# Mutating a minibinder against a bacterial PIN family toxin

The target, a putative PIN family toxin from a bacterial toxin-antitoxin system: MSDSKRFVIDSNLLISRLLLPDSASARAVRCALACGTLLFSKESLTELGQVLQRPKFDRYLTLPERRHFLLLLHRIGQEVVITRRVQACRDPKDDMILEVALNGQAHAIITGDKDLLVLHPYLGVPILTAAQFLETYGSDAAL

The starting binder, 72 residues long: MTQEEIMNVLLDGLESIHPKEAERDLKAFLRAKTPEERETARLWAQKFAANSNRYIAGHGRAVIGYVDEAEQ

Folding the sequences together gives this model.
């Protein structure tokens, strides 16, 4: 009897929450936390760590800040054990996102990746942009 | 402040990568709010406390305590 919604959010949107607090991506992350929890796998959290190491973030975040962000996401999210694998995308990191959603029974995937968005709905799981997510779940995140 | 703006401040505290600073700032924030705004913060905190994630729920309970302290 879980009252919380469950969401998968791609790495770039999660990072946007930290770096661009007024963005649609940041608002989507806040909405997700107001009405649910974030899902990840060991693999998807490792991928986030790799994305954070890209040079474009060096001017915005120190290494300790990046490490803390990963630890925070590990604590506030829910780890999903991957038992069902998929091969729906050319890029394995996109399959990773789908696997978290299926194995974790996600209510939605939030992403800006057009390669994922075109698969909507994937085996019953909606795949939404930040704007679509806010339109769909904004009332669930309200008092 | 609007209900959404109060929620955003509370979530900024949860999501902060500087947790000691966030706790201090959130306590100061709540001390500075009106009784109506503090009640809004309490309602959000109760919603967080009902979250299935233990860290989010713990944050909700902590904020309820900060609201109680600010109303003394």
């Amino acid at each position: 009897m879980s009252d919380s919604k469950r969401f998968v959010i791609d790495s770039n949107l999660l990072i946007s929450r930290l770096l661009l607090p007024d963005s649609a991506s940041a608002r989507a992350v806040r909405c997700a936390l107001a009405c649910g929890t974030l899902l990840f796998s060991k693999e998807s959290l490792t991928e986030l760590g790799q994305v954070l190491q890209r040079p474009k973030f060096d001017r915005y975040l120190t290494l300790p800040e990046r490490r803390h962000f990963l630890l925070l996401l590990h604590r506030i999210g829910q780890e999903v054990v991957i038992t069902r694998r998929v091969q729906a995308c050319r890029d394995p990191k996109d399959d990773m996102i789908l696997e978290v959603a299926l194995n974790g029974q996600a209510h939605a995937i939030i992403t800006g990746d057009k390669d994922l968005l075109v698969l909507h709905p994937y085996l019953g799981v909606p795949i939404l942009t930040a704007a679509q997510f806010l339109e769909t779940y904004g009332s669930d995140a309200a008092l | 402040m609007t209900q959404e703006e109060i929620m955003n401040v509370l979530l900024d505290g949860l999501e902060s990568i500087h947790p000691k600073e966030a706790e201090r700032d959130l306590k100061a924030f709540l001390r500075a709010k009106t009784p109506e705004e503090r009640e809004t913060a309490r309602l959000w905190a109760q919603k967080f406390a009902a979250n299935s994630n233990r860290y989010i729920a713990g944050h909700g309970r902590a904020v309820i305590g900060y609201v109680d302290e600010a109303e003394q």

The site spans target helices carrying charged R17, R30 and E65 beside hydrophobic L33, F69, L72 and I76, plus the target's tail, A141 to L143. Mutations always refer to the binder, and each mutant is made from and compared with the running best, initially the starting design. All structures and effects here are computed predictions rather than measurements.

## 1. M7I/L43Q

If we introduce M7I/L43Q, should we expect the binder to improve?

Prediction: No, expect a steep decline. Binder M7 grazes target A34 and A141, while binder L43 rests against target L143. Branched isoleucine may fit poorly, or polar glutamine may spoil a hydrophobic contact, but the mutant cannot be placed reliably and neither mutation is isolated.

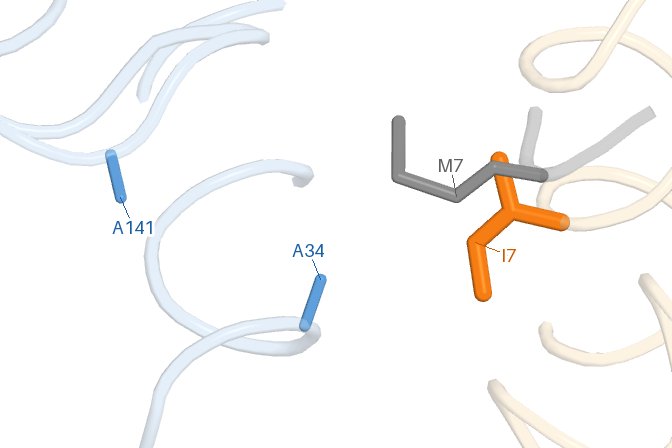
M7I near target A34 and A141, with the old side chain gray, the new one orange and target residues blue. Here and below, any dashes link polar atoms that lie close in one sampled model; the text counts only contacts that most of the models share.

## 2. L11W

Is predicted binding better after L11W, or not?

Prediction: Not better, but worse. Tryptophan keeps leucine's contact with target R30 and reaches target L33, but binder S52 and N53 each lose a hydrogen bond, while N51 gains one. The bulky ring may nudge the binder out of position.

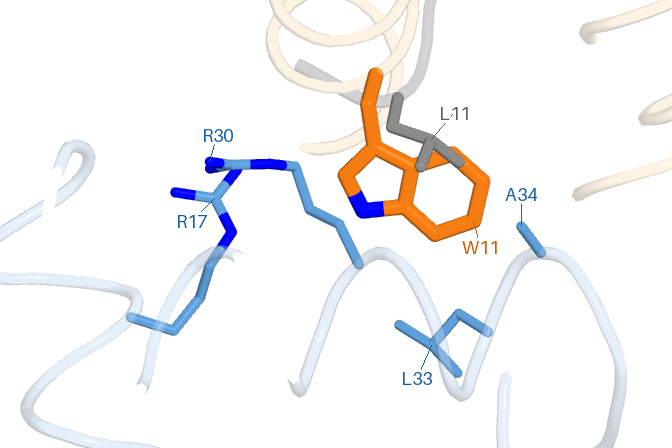
L11W with target R17, R30, L33 and A34.

## 3. N8Q

Is modelled binding preserved in the N8Q mutant?

Prediction: Yes, essentially preserved. The longer amide still lies against target R30 but loses asparagine's hydrogen bond to it, suggesting that this bond contributes little. The running best keeps N8.

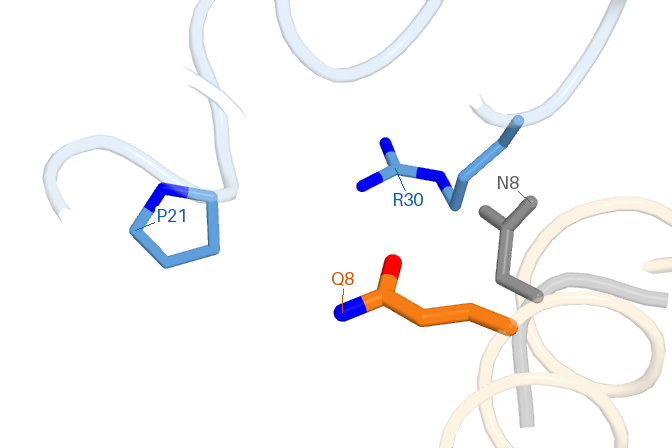
N8Q with target P21 and R30.

## 4. H18E

Would you keep the H18E mutant or drop it?

Prediction: Keep it; binding is expected to improve. Histidine only brushes target E65, and glutamate has no stable partner, so local contacts do not explain the gain. Elsewhere, binder F48 meets target A34 and binder N51 hydrogen-bonds to target T37. H18E enters the running best.

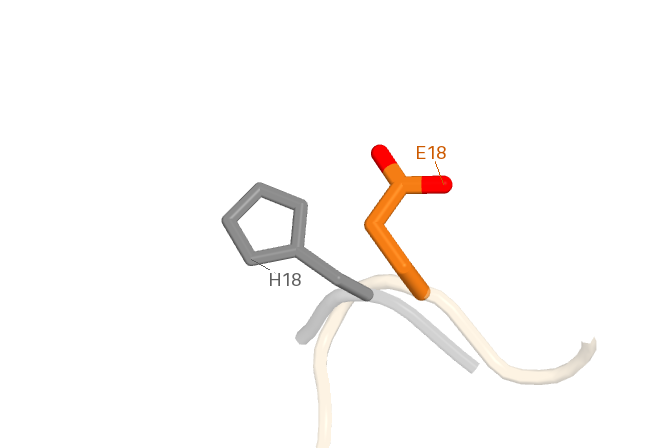
H18E, with the old binder laid onto the new pose and no target residue close enough to draw.

## 5. E15M

Briefly: what does E15M do to predicted binding?

Prediction: Improves it. This helix 1 glutamate forms a salt bridge with target R17 and touches target L72. Methionine gives up the charge and nestles among target R17, L33, L72 and I76, a largely hydrophobic patch that plausibly prefers a flexible, nonpolar chain. The pose shifts, adding a salt bridge from binder D12 to target R30. E15M is carried forward with H18E.

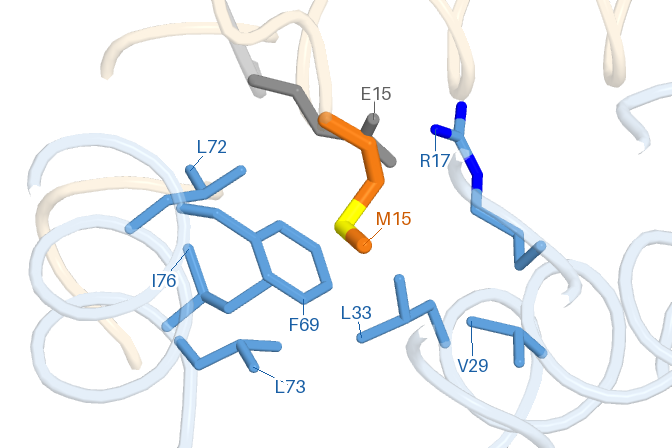
E15M among target R17, V29, L33, F69, L72, L73 and I76.

## 6. I17V

If we introduce I17V, should we expect an improvement?

Prediction: No, expect no meaningful change. One carbon smaller, valine loses target L18 but retains target E65, H68 and F69, which seems sufficient for this loop position. The binder keeps I17.

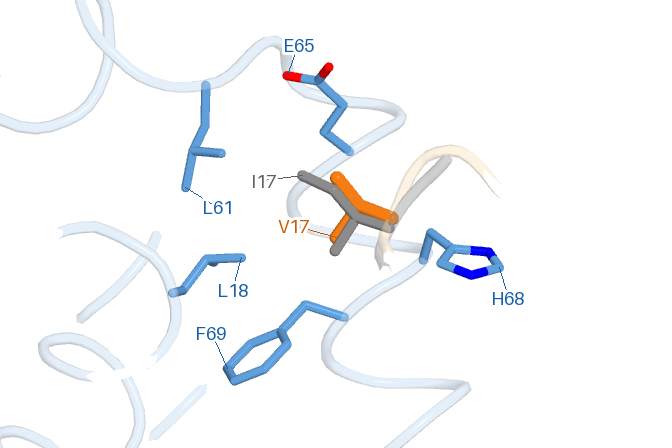
I17V with target L18, L61, E65, H68 and F69.

## 7. S16Y/P19E

Is computed binding better after S16Y/P19E, or not?

Prediction: No, it is far worse. In the running best, binder S16 hydrogen-bonds through its backbone to target H68, which binder P19 also touches. Added bulk or the loss of rigid proline could distort the turn into helix 2, although no trustworthy pose is available to check.

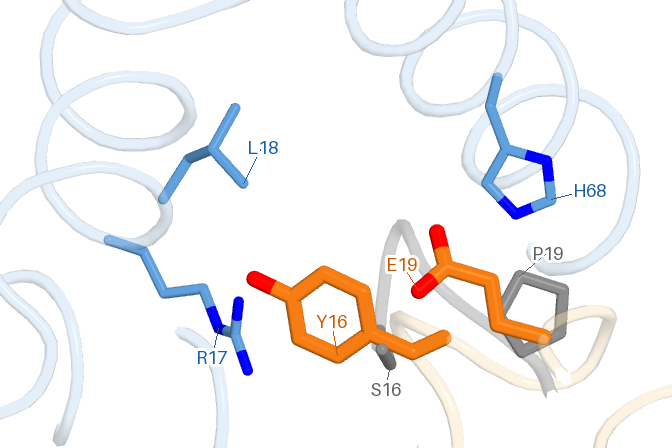
S16Y/P19E laid onto the earlier design's pose, near target R17, L18 and H68.

## 8. L14M/N53R

Is predicted binding preserved in the L14M/N53R mutant?

Prediction: Yes, about unchanged. Binder position 14 skims the target with either side chain. Binder N53 hydrogen-bonds to the backbone of target R75 and I76, whereas arginine bonds to target G77 and Q78, possibly an even trade. Neither mutation is retained.

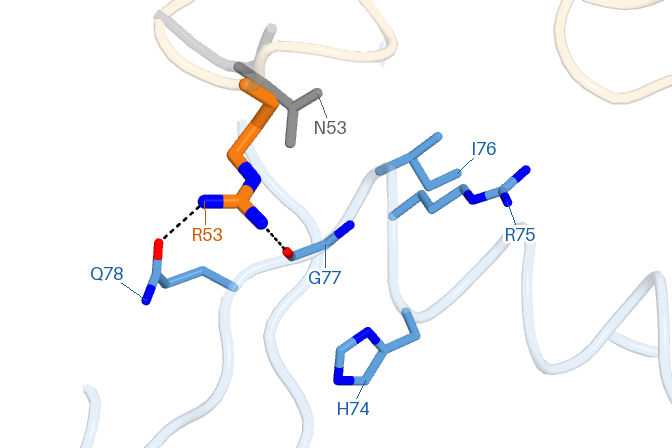
N53R beside target residues H74 through Q78.

## 9. E4H/L43N

Would you keep E4H/L43N or drop it?

Prediction: Drop it; modelled binding suffers badly. Histidine forfeits the salt bridge from binder E4 to target R27, and the short, polar asparagine loses leucine's hold on target L143. Either loss, or both, could be responsible.

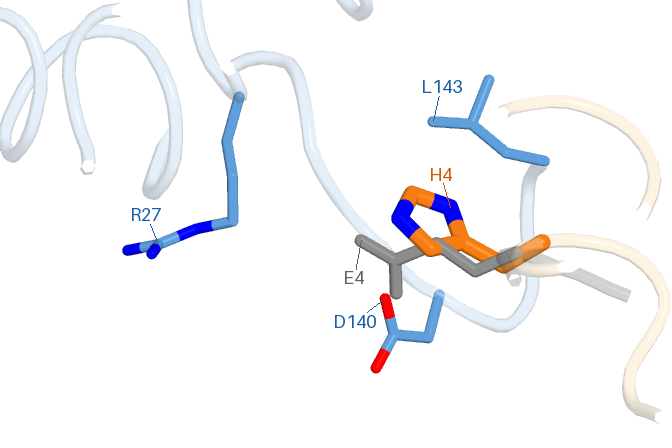
E4H with target R27, D140 and L143.

## 10. N8P

Briefly: how does N8P affect predicted binding?

Prediction: Impairs it severely. Proline still touches target R30, but it cannot donate a backbone hydrogen bond and probably distorts helix 1. Contacts with target D3 and L143 are lost elsewhere.

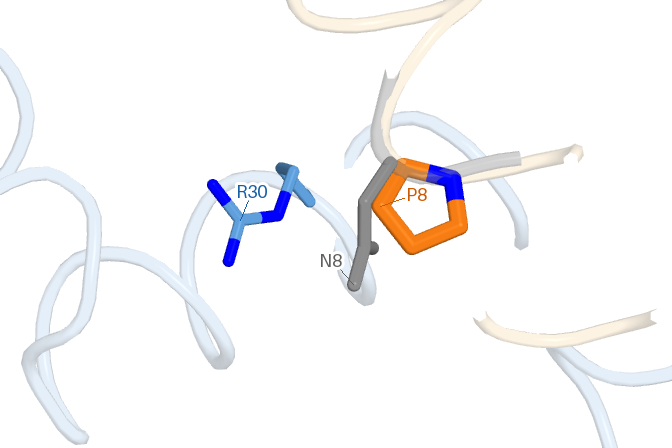
N8P beside target R30.

## 11. L14V/L43M

Should we expect L14V/L43M to improve the binder?

Prediction: No, expect a large decline. Binder L14 lightly contacts target L72 and I76, and binder L43 meets target L143. Both replacements are hydrophobic, yet no dependable pose emerges. Shape or helix stability may matter, but the two mutations cannot be separated.

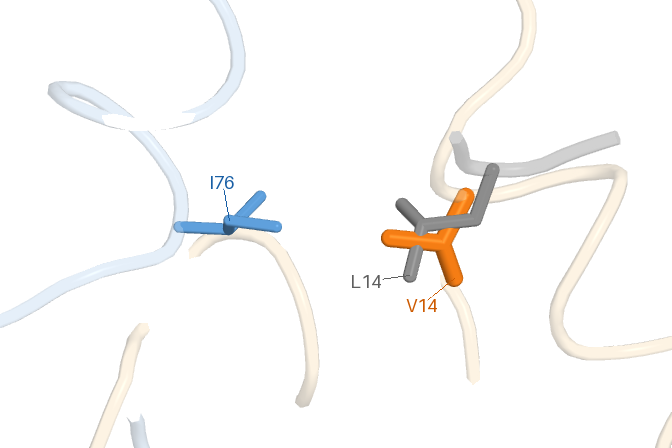
L14V near target I76.

## 12. I56A

Is modelled binding better after I56A, or not?

Prediction: No, it is much worse. From helix 4, isoleucine presses against target I76, which alanine is too short to reach. Contacts with target L18 and D3 also disappear, suggesting that this hydrophobic pair steadies the wider interface.

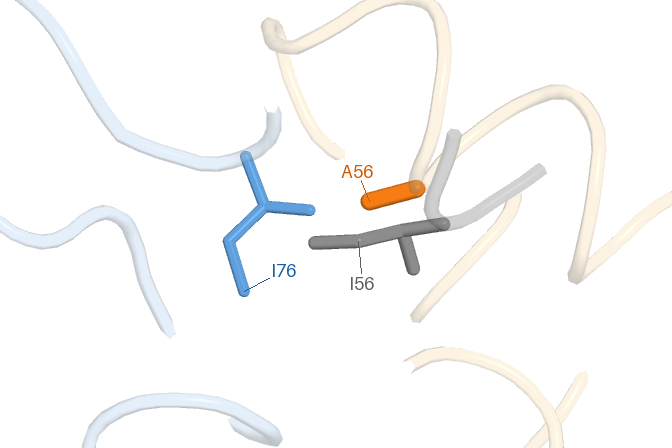
I56A opposite target I76.

## 13. E4A

Is computed binding preserved in the E4A mutant?

Prediction: No, it is reduced. Small, uncharged alanine cannot replace glutamate's salt bridge to target R27. This single mutation supports a useful role for that charge pair.

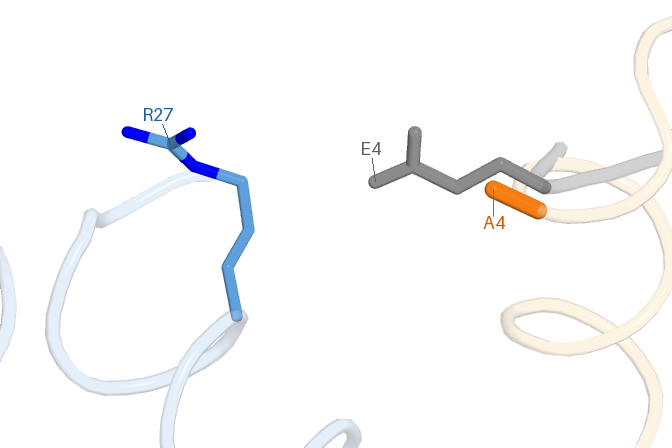
E4A near target R27.

## 14. N51A

Would you keep N51A or drop it?

Prediction: Drop it; binding is expected to suffer. Alanine loses asparagine's contact with target D3, and neighboring binder S52 loses its hydrogen bonds to the same residue. Asparagine may help position this loop.

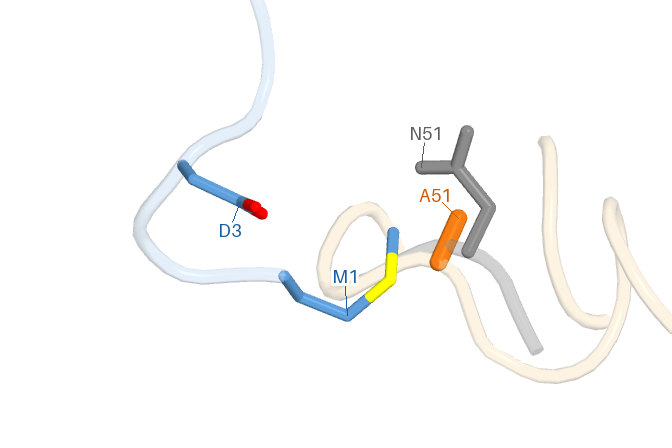
N51A with target M1 and D3.

## 15. N8D/N51D

Briefly: N8D/N51D and predicted binding?

Prediction: Greatly impaired. Binder N8 lies against target R30, and binder N51 against target D3. Aspartate could complement the arginine, but at position 51 it may repel the target's own aspartate. With two mutations and an uncertain pose, this remains a guess.

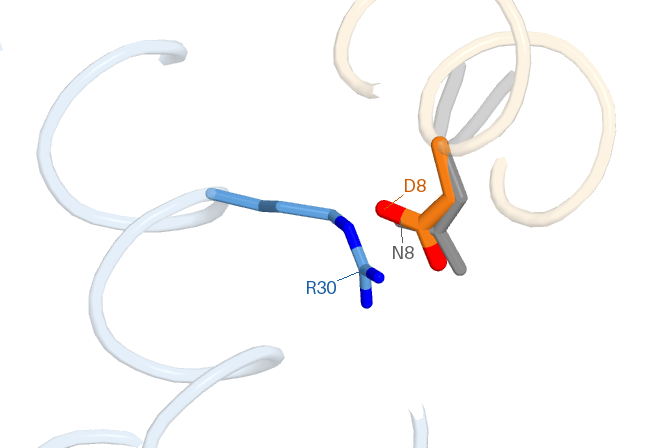
N8D laid onto the earlier design's pose, beside target R30.

## 16. L11H

If we introduce L11H, should we expect a better binder?

Prediction: No, expect a sharp decline. Histidine keeps leucine's contact with target R30, hydrogen-bonds to target R17 and reaches target L33, which binder M15 now loses. As with tryptophan, extra contacts do not help, so an aromatic ring may fit this spot less well than leucine.

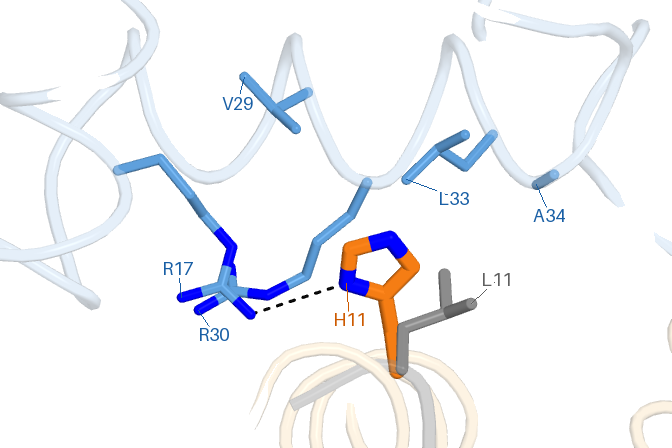
L11H among target R17, V29, R30, L33 and A34.

## 17. K33S

Is predicted binding better after K33S, or not?

Prediction: Not better; about unchanged. Neither lysine nor serine at this binder loop position makes lasting contact with the target. The running best stays as it is.

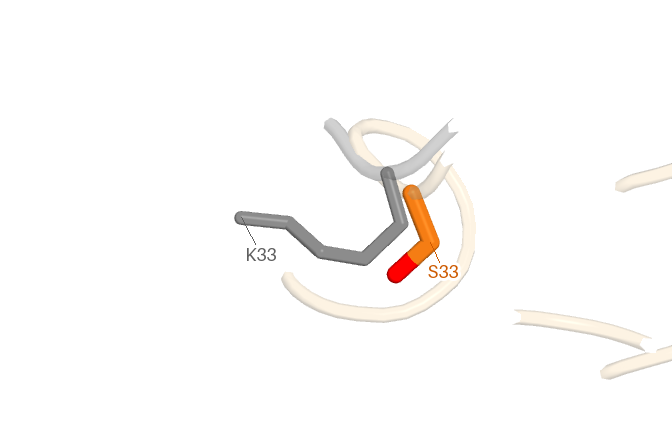
K33S, with no target residue close enough to draw.

## 18. E18H/K33S

Is modelled binding preserved in the E18H/K33S mutant?

Prediction: Preserved and improved. Binder E18 sits near the like charge of target E65, and histidine replaces that likely repulsion with a hydrogen bond. Since K33S alone is neutral, E18H probably supplies the gain. It reverses the once helpful H18E, perhaps because the pose shift with E15M changes this loop's surroundings. Both mutations are kept.

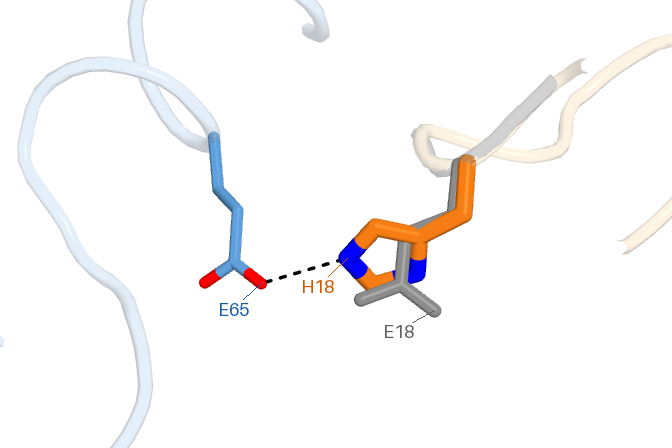
E18H beside target E65.

## What this target wants

The overall best design: MTQEEIMNVLLDGLMSIHPKEAERDLKAFLRASTPEERETARLWAQKFAANSNRYIAGHGRAVIGYVDEAEQ

It differs from the start by E15M/K33S, has a confidently modelled interface and is predicted to bind far better.

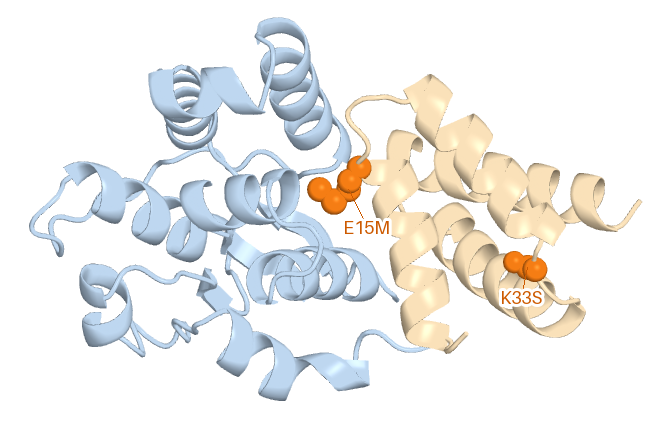
The final complex, with the target pale blue, the binder pale orange and the side chains changed by E15M/K33S as orange spheres.

The predictions favor hydrophobic side chains against the target's helices: methionine at binder position 15 beside target R17, V29 and L33, leucine at 11 against target R30, and isoleucine at 56 on target I76. Isoleucine or valine serves at binder position 17. Leucine at 43, facing target L143, is the safest choice, although its replacements are tested only alongside other mutations.

Among polar residues, they favor binder E4 opposite target R27, binder N51 beside target D3 and, with M15 present, binder H18 next to target E65. They disfavor aromatic rings at binder position 11, proline at 8, and trimming positions 4, 51 or 56 to alanine.